Antibody Fv variants against a gammaproteobacterial thioesterase

The target is a thioesterase from Gammaproteobacteria: MPRVKINMPEEFLFTMEHPVRFSDLDYAKHLNSVAMVHILHEARLQFLASLGLTEANIFGLGMVVTDMAVDYRSQSFAKDVLVIEVGVSRFNKYGCDICFQITNSALDRVVCNAKQGVVFFDFDKHKIAAVPLAFKSLVGESDE

Starting Fv, with heavy (HC) and light (LC) chains each numbered sequentially: VH: EVTLKESGPALVKPTQTLTLTCTFSGFSLSTDGVGVGWIRQPPGKALEWLANIYYKDREVYNPSLKNRLTISKDTSKNQVVLTMTNMDPVDTATYYCARRRHGVFGVWGQGTMVTVSS VL: DIQMTQSPSSLSASVGDRVTITCLASEDIAFALAWYQQKPGKAPKLLIYAADYLQSGVPSRFSGSGSGTDYTLTISSLQPEDFATYYCQQDYDGTITFGGGTKVEIK

All structures here are models, and the effects on binding are estimates that no experiment has tested.

The first candidate combines HC H102R with LC Y53N. HC His102, in CDR-H3, lies against target Phe12 and Thr103 and hydrogen-bonds to Glu85 and Gln101. LC Tyr53, in CDR-L2, sits among target Ile6, Met8, Arg73 and Asn113 and hydrogen-bonds to Asp71. The pair is predicted to bind far worse than the start. No reliable binding arrangement emerges, and the effects of the two edits cannot be separated.

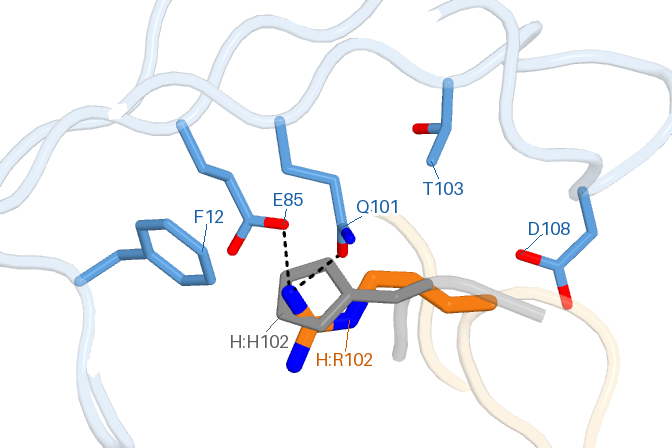
HC H102R near target Phe12, Glu85, Gln101 and Thr103, with the old side chain gray, the new one orange and target residues blue. Each close-up shows one of several predicted models, with close polar atoms joined by dashes; a bond that most other predictions lack is treated as absent in the text.

Candidate 2 makes LC Y53N alone, replacing the ring that spans target Met8 and Arg73. Predicted affinity is much lower, and the Fv again has no dependable placement. This edit is enough to cause a large loss, perhaps because a short polar amide cannot cover the same surface.

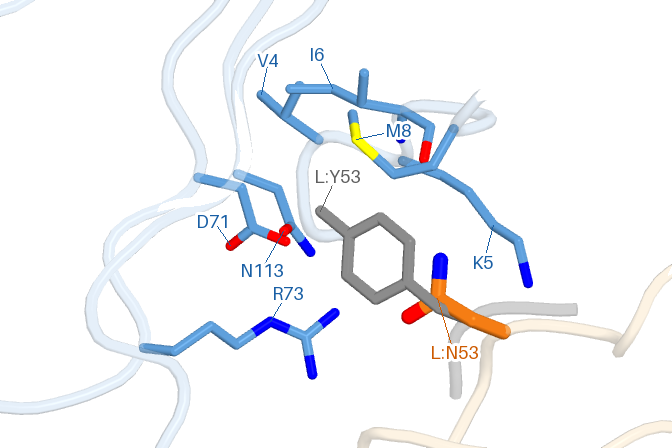
LC Y53N among target Ile6, Met8, Asp71, Arg73 and Asn113.

Candidate 3, LC Y53E, puts an acid in place of the same tyrosine, beside target Asp71 and Arg73. It is expected to reduce affinity sharply. The modeled complex is too uncertain to read. Glutamate could in principle pair with Arg73, but probably suits neither acidic Asp71 nor nonpolar Ile6 and Met8.

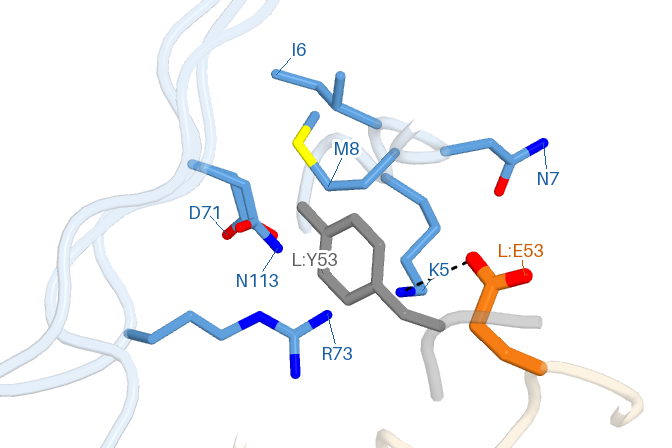
LC Y53E with target Ile6, Met8, Asp71 and Arg73.

Candidate 4 carries LC D52Y/D91F. LC Asp52 forms a salt bridge with target Arg73, while LC Asp91, in CDR-L3, sits near the like charge of target Asp108. These edits are predicted to diminish binding greatly. No trustworthy complex results; the missing salt bridge or the added bulk of either ring could be responsible.

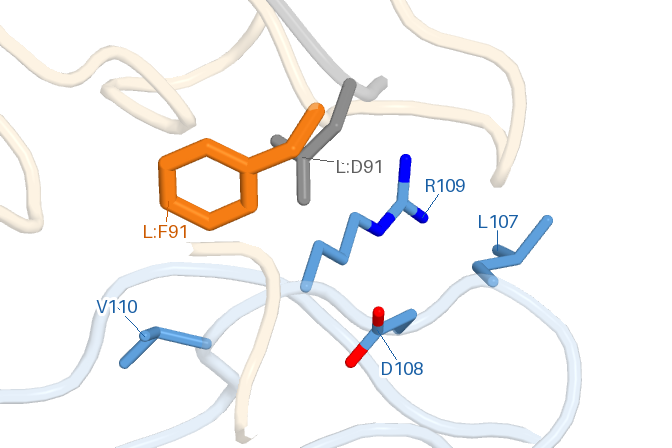
LC D91F, overlaid on the earlier design's pose, near target Leu107, Asp108, Arg109 and Val110.

Candidate 5 pairs HC K56N with LC D91S. HC Lys56, in CDR-H2, makes a salt bridge with target Glu17, and LC Asp91 is the acid near target Asp108. Predicted affinity is much higher, making this the best design so far, and both edits carry forward. HC Asn56 hydrogen-bonds to target Ser105, LC Ser91 only grazes target residues 107 to 109, and HC Arg100 now rests against target Asp108. Relief of charge repulsion is a plausible cause, although neither edit is tested alone.

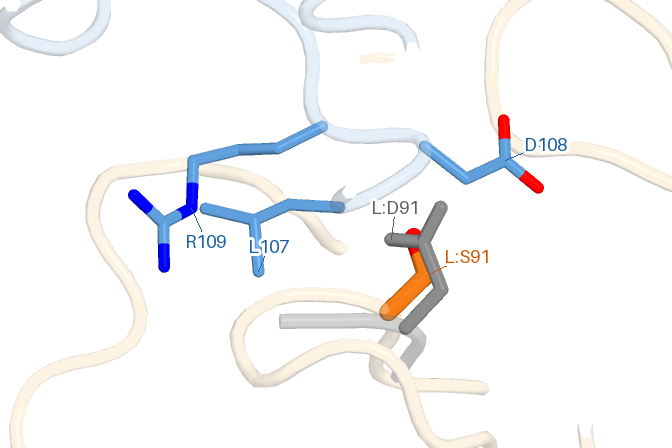
LC D91S beside target Leu107, Asp108 and Arg109.

Candidate 6 adds HC D32P and LC Y53F. HC Asp32, in CDR-H1, touches target Thr15 and the similarly charged Glu17, and LC Tyr53 hydrogen-bonds to target Asp71. The candidate is predicted to bind worse than the best design so far. Proline still meets Thr15 and Glu17, but phenylalanine retains only target Met8 and Asn113. HC Tyr55 and Asn56 also lose their hydrogen bonds to target Ser105. The thinner contacts may explain the decline, which cannot be assigned to one edit.

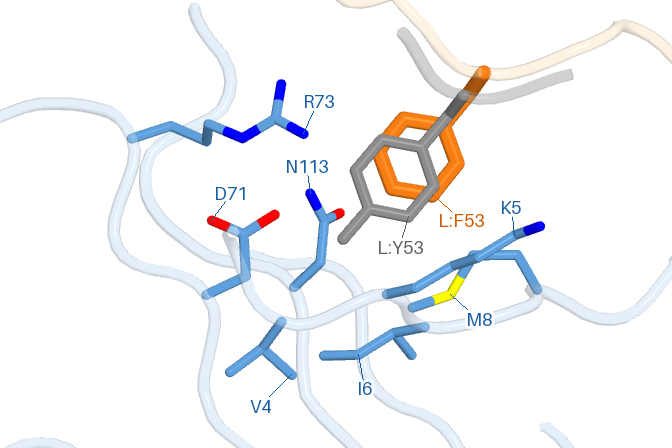
LC Y53F among target Ile6, Met8, Asp71, Arg73 and Asn113.

Candidate 7 couples LC Y53F with HC R100A, which shortens the CDR-H3 arginine that forms a salt bridge with target Asp108. The combination is expected to reduce affinity greatly. Alanine scarcely reaches Asp108, though HC His102 and Gly103 gain backbone hydrogen bonds with it. LC Phe53 touches only target Arg73 and Asn113, and the bonds from HC Tyr55 and Asn56 to target Ser105 disappear again. Here the gains apparently do not cover the losses.

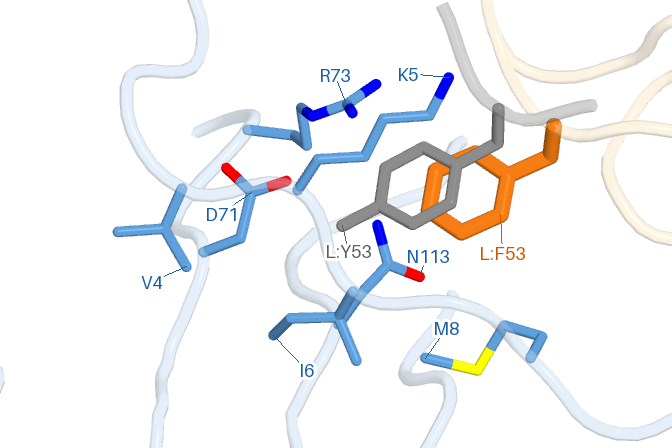
LC Y53F with target Met8, Asp71, Arg73 and Asn113.

Candidate 8 joins HC D32P, next to target Thr15 and Glu17, with LC F31Y. LC Phe31, in CDR-L1, leans on target Arg3 and Arg73. Predicted affinity is essentially unchanged, and neither edit is kept. Both new residues preserve the old packing, and the tyrosine adds a hydrogen bond to Arg3. That gain may be offset by HC Tyr55 and Asn56 releasing target Ser105.

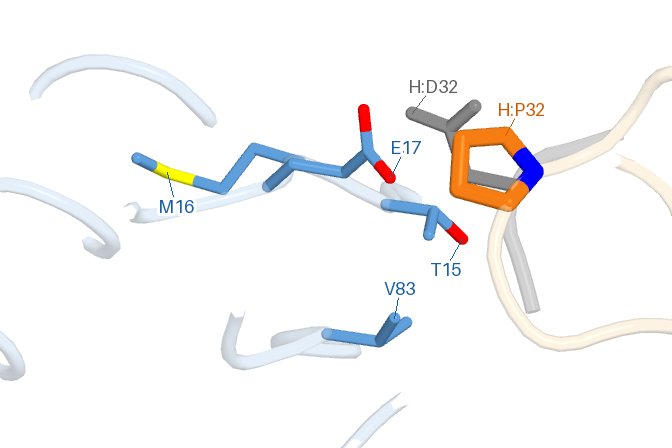
HC D32P near target Thr15, Met16, Glu17 and Val83.

Candidate 9 makes LC Y53F by itself, removing only the hydroxyl from the residue that bonds to target Asp71. It is predicted to bind far worse, with no convincing placement on the target. In this background the hydroxyl seems important, possibly because it holds the ring in position.

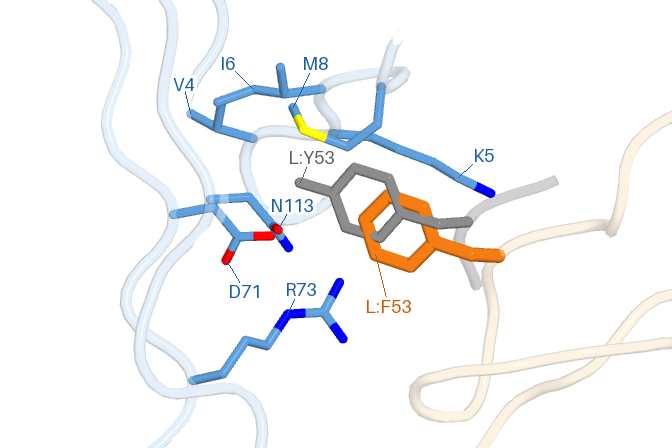
LC Y53F beside target Ile6, Met8, Asp71 and Arg73.

Candidate 10 combines LC Y53F with HC V104A, at a CDR-H3 valine that has no consistent contact with the target. Together they are predicted to boost binding, and both enter the best design so far. HC Ala104 likewise makes no steady contact, and LC Phe53 lies against target Met8 and Asn113. LC Ala32 now meets target Arg109 and LC Tyr49 meets target Gln101, while some HC contacts with target Thr15 and Ser105 are lost. Only V104A separates this from candidate 9, so it accounts for the reversal. Its own contacts do not explain why; a smaller side chain might let CDR-H3 settle differently.

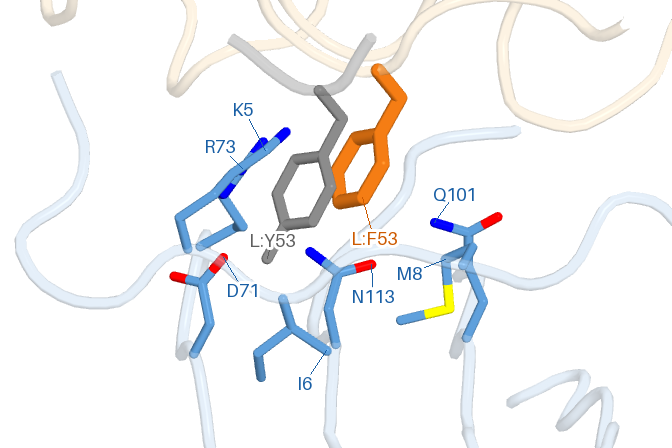
LC Y53F with target Met8, Arg73, Gln101 and Asn113.

Candidate 11 carries HC G33L/G103K. HC Gly33 just brushes target Val83, and the backbone of HC Gly103 hydrogen-bonds to target Asp108. Predicted affinity is far lower. The model yields no reliable complex. Either site may lack room for a long side chain or depend on the backbone angles that glycine allows.

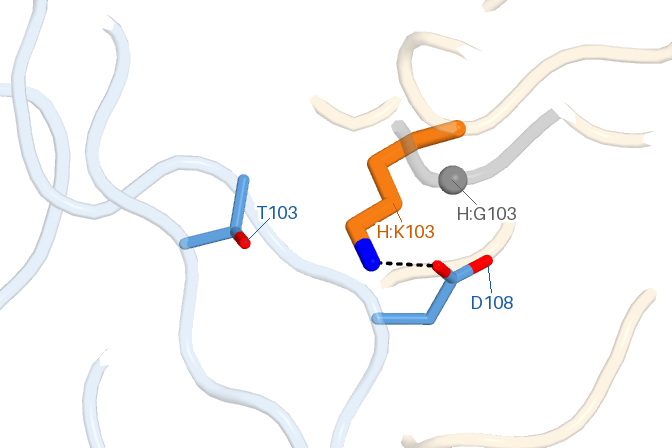
HC G103K beside target Thr103 and Asp108.

Candidate 12 makes HC R100A alone, giving up the arginine's packing and salt bridge with target Asp108. The edit is expected to enhance affinity and joins the best design so far. Alanine hardly contacts Asp108, but HC His102 and Gly103 gain backbone hydrogen bonds with it. HC His102 also trades packing against target Phe12 and Glu85 for Val110. Removing bulk probably lets the loop fit more closely. Candidate 7 has the same new bonds and differs only in retaining HC Val104, so those bonds alone do not ensure a favorable prediction.

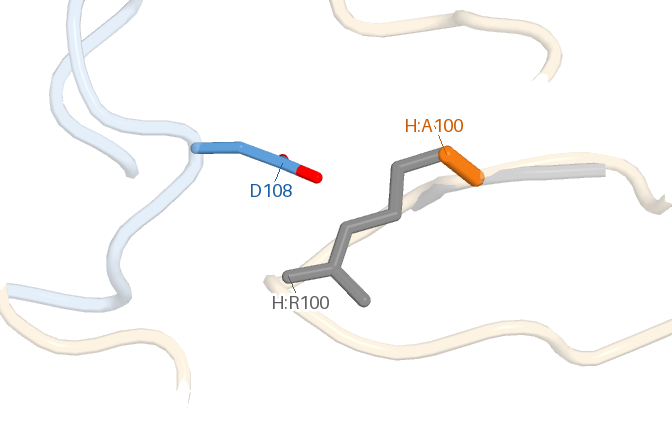
HC R100A next to target Asp108.

Candidate 13 carries HC R58K/R101K. HC Arg58 rests on target Ala106, and HC Arg101 forms a salt bridge with target Glu85. It is predicted to bind about equally well, and the arginines stay. HC Lys58 makes only glancing contact with Ala106, while HC Lys101 preserves the salt bridge, suggesting that either positive residue can serve there.

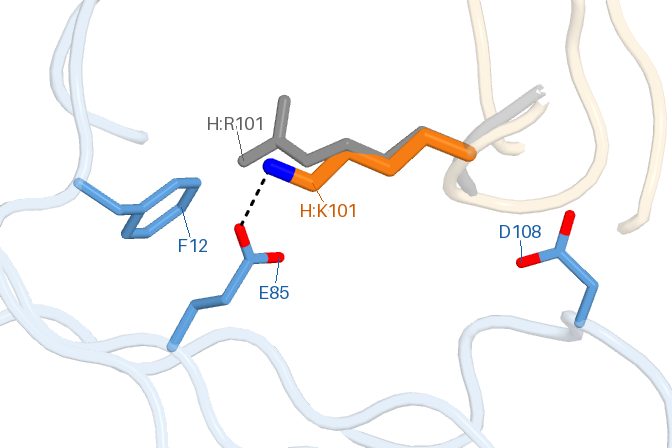
HC R101K near target Phe12, Glu85 and Asp108.

Candidate 14 pairs HC H102R with LC F53N. The histidine hydrogen-bonds to target Glu85 and Asp108 and touches Val110, and the phenylalanine covers target Met8, Arg73 and Asn113. The edits are predicted to diminish binding. HC Arg102 gains a salt bridge with Glu85 and a hydrogen bond to target Gln101, whereas LC Asn53 offers only a hydrogen bond to Asn113. Lost ring packing may outweigh the new polar contacts, though the arginine could also contribute to the decline.

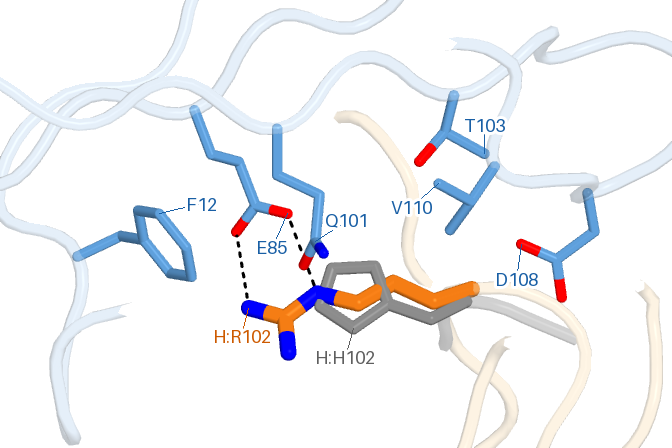
HC H102R among target Glu85, Gln101, Asp108 and Val110.

Candidate 15 makes LC D52L/F53I. In the best design so far, LC Asp52 forms salt bridges with target Lys5 and Arg73, and LC Phe53 lies on target Met8, Arg73 and Asn113. Predicted affinity is much lower, and the Fv cannot be placed with confidence. Leucine cannot pair with positive charges, and branched isoleucine may be a poor substitute for a flat ring.

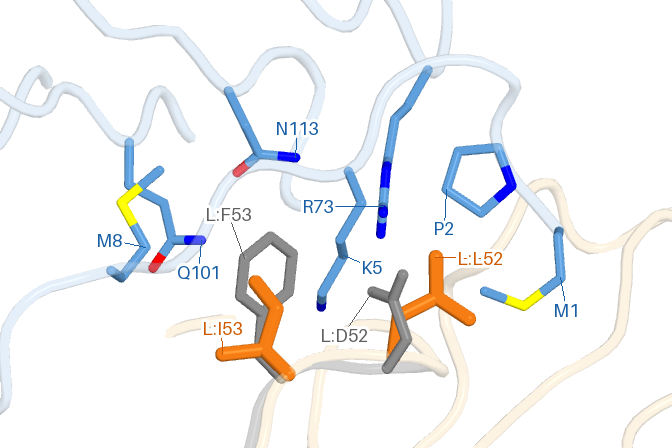
LC D52L/F53I, overlaid on the earlier design's pose, near target Lys5, Met8, Arg73 and Asn113.

Candidate 16, LC F53H, changes only the ring that meets target Met8, Arg73 and Asn113. It is expected to reduce affinity. Histidine keeps Met8 and hydrogen-bonds to Asn113 but no longer lies against Arg73, and LC Phe31 and Ser65 lose contact with the target's N-terminus. A smaller, more polar ring probably fills this patch less well.

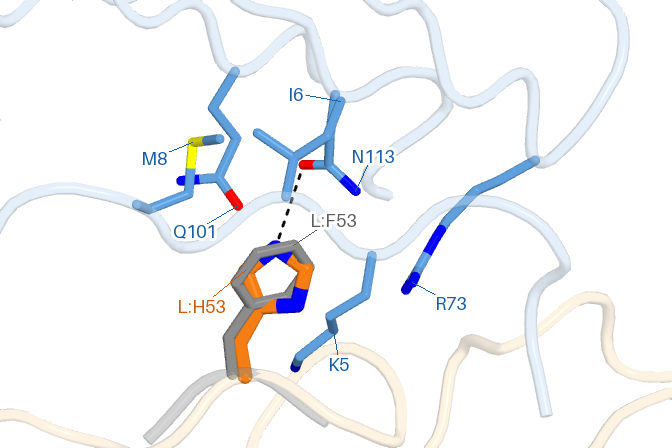
LC F53H with target Met8, Arg73 and Asn113.

The best design overall is candidate 12, with HC K56N/R100A/V104A and LC Y53F/D91S. It is predicted to bind far better than the start.

Final sequence: VH: EVTLKESGPALVKPTQTLTLTCTFSGFSLSTDGVGVGWIRQPPGKALEWLANIYYNDREVYNPSLKNRLTISKDTSKNQVVLTMTNMDPVDTATYYCARARHGAFGVWGQGTMVTVSS VL: DIQMTQSPSSLSASVGDRVTITCLASEDIAFALAWYQQKPGKAPKLLIYAADFLQSGVPSRFSGSGSGTDYTLTISSLQPEDFATYYCQQSYDGTITFGGGTKVEIK

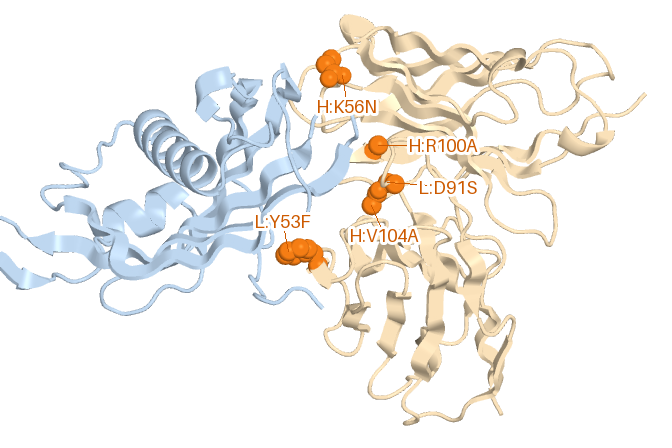
The final complex, with the target pale blue, the Fv pale orange and side chains that differ from the start as orange spheres.

Against this target, the predictions favor an aromatic residue at LC 53, covering target Met8, Arg73 and Asn113. Tyrosine is preferred while HC Val104 remains, and phenylalanine does well only alongside HC Ala104; tyrosine with Ala104 is untested. Asparagine, glutamate and histidine there each lower predicted affinity. Next door, LC Asp52 complements target Lys5 and Arg73, and both candidates that replace it fare poorly, though each carries a second edit.

Around target Asp108, the predictions favor small, uncharged side chains and backbone hydrogen bonding: alanine at HC 100, glycine at HC 103 and serine at LC 91, with HC Tyr54 supplying a further hydrogen bond. Target Glu85 is met by HC His102 and a positive residue at HC 101. HC Tyr55 on target Glu17, LC Tyr49 on target Gln101, LC Tyr92 on target Arg109 and an aromatic at LC 31 near the target's N-terminus also support the modeled interface. The paired edits suggest avoiding an acid or a large ring at LC 91, and long side chains in place of HC Gly33 and Gly103.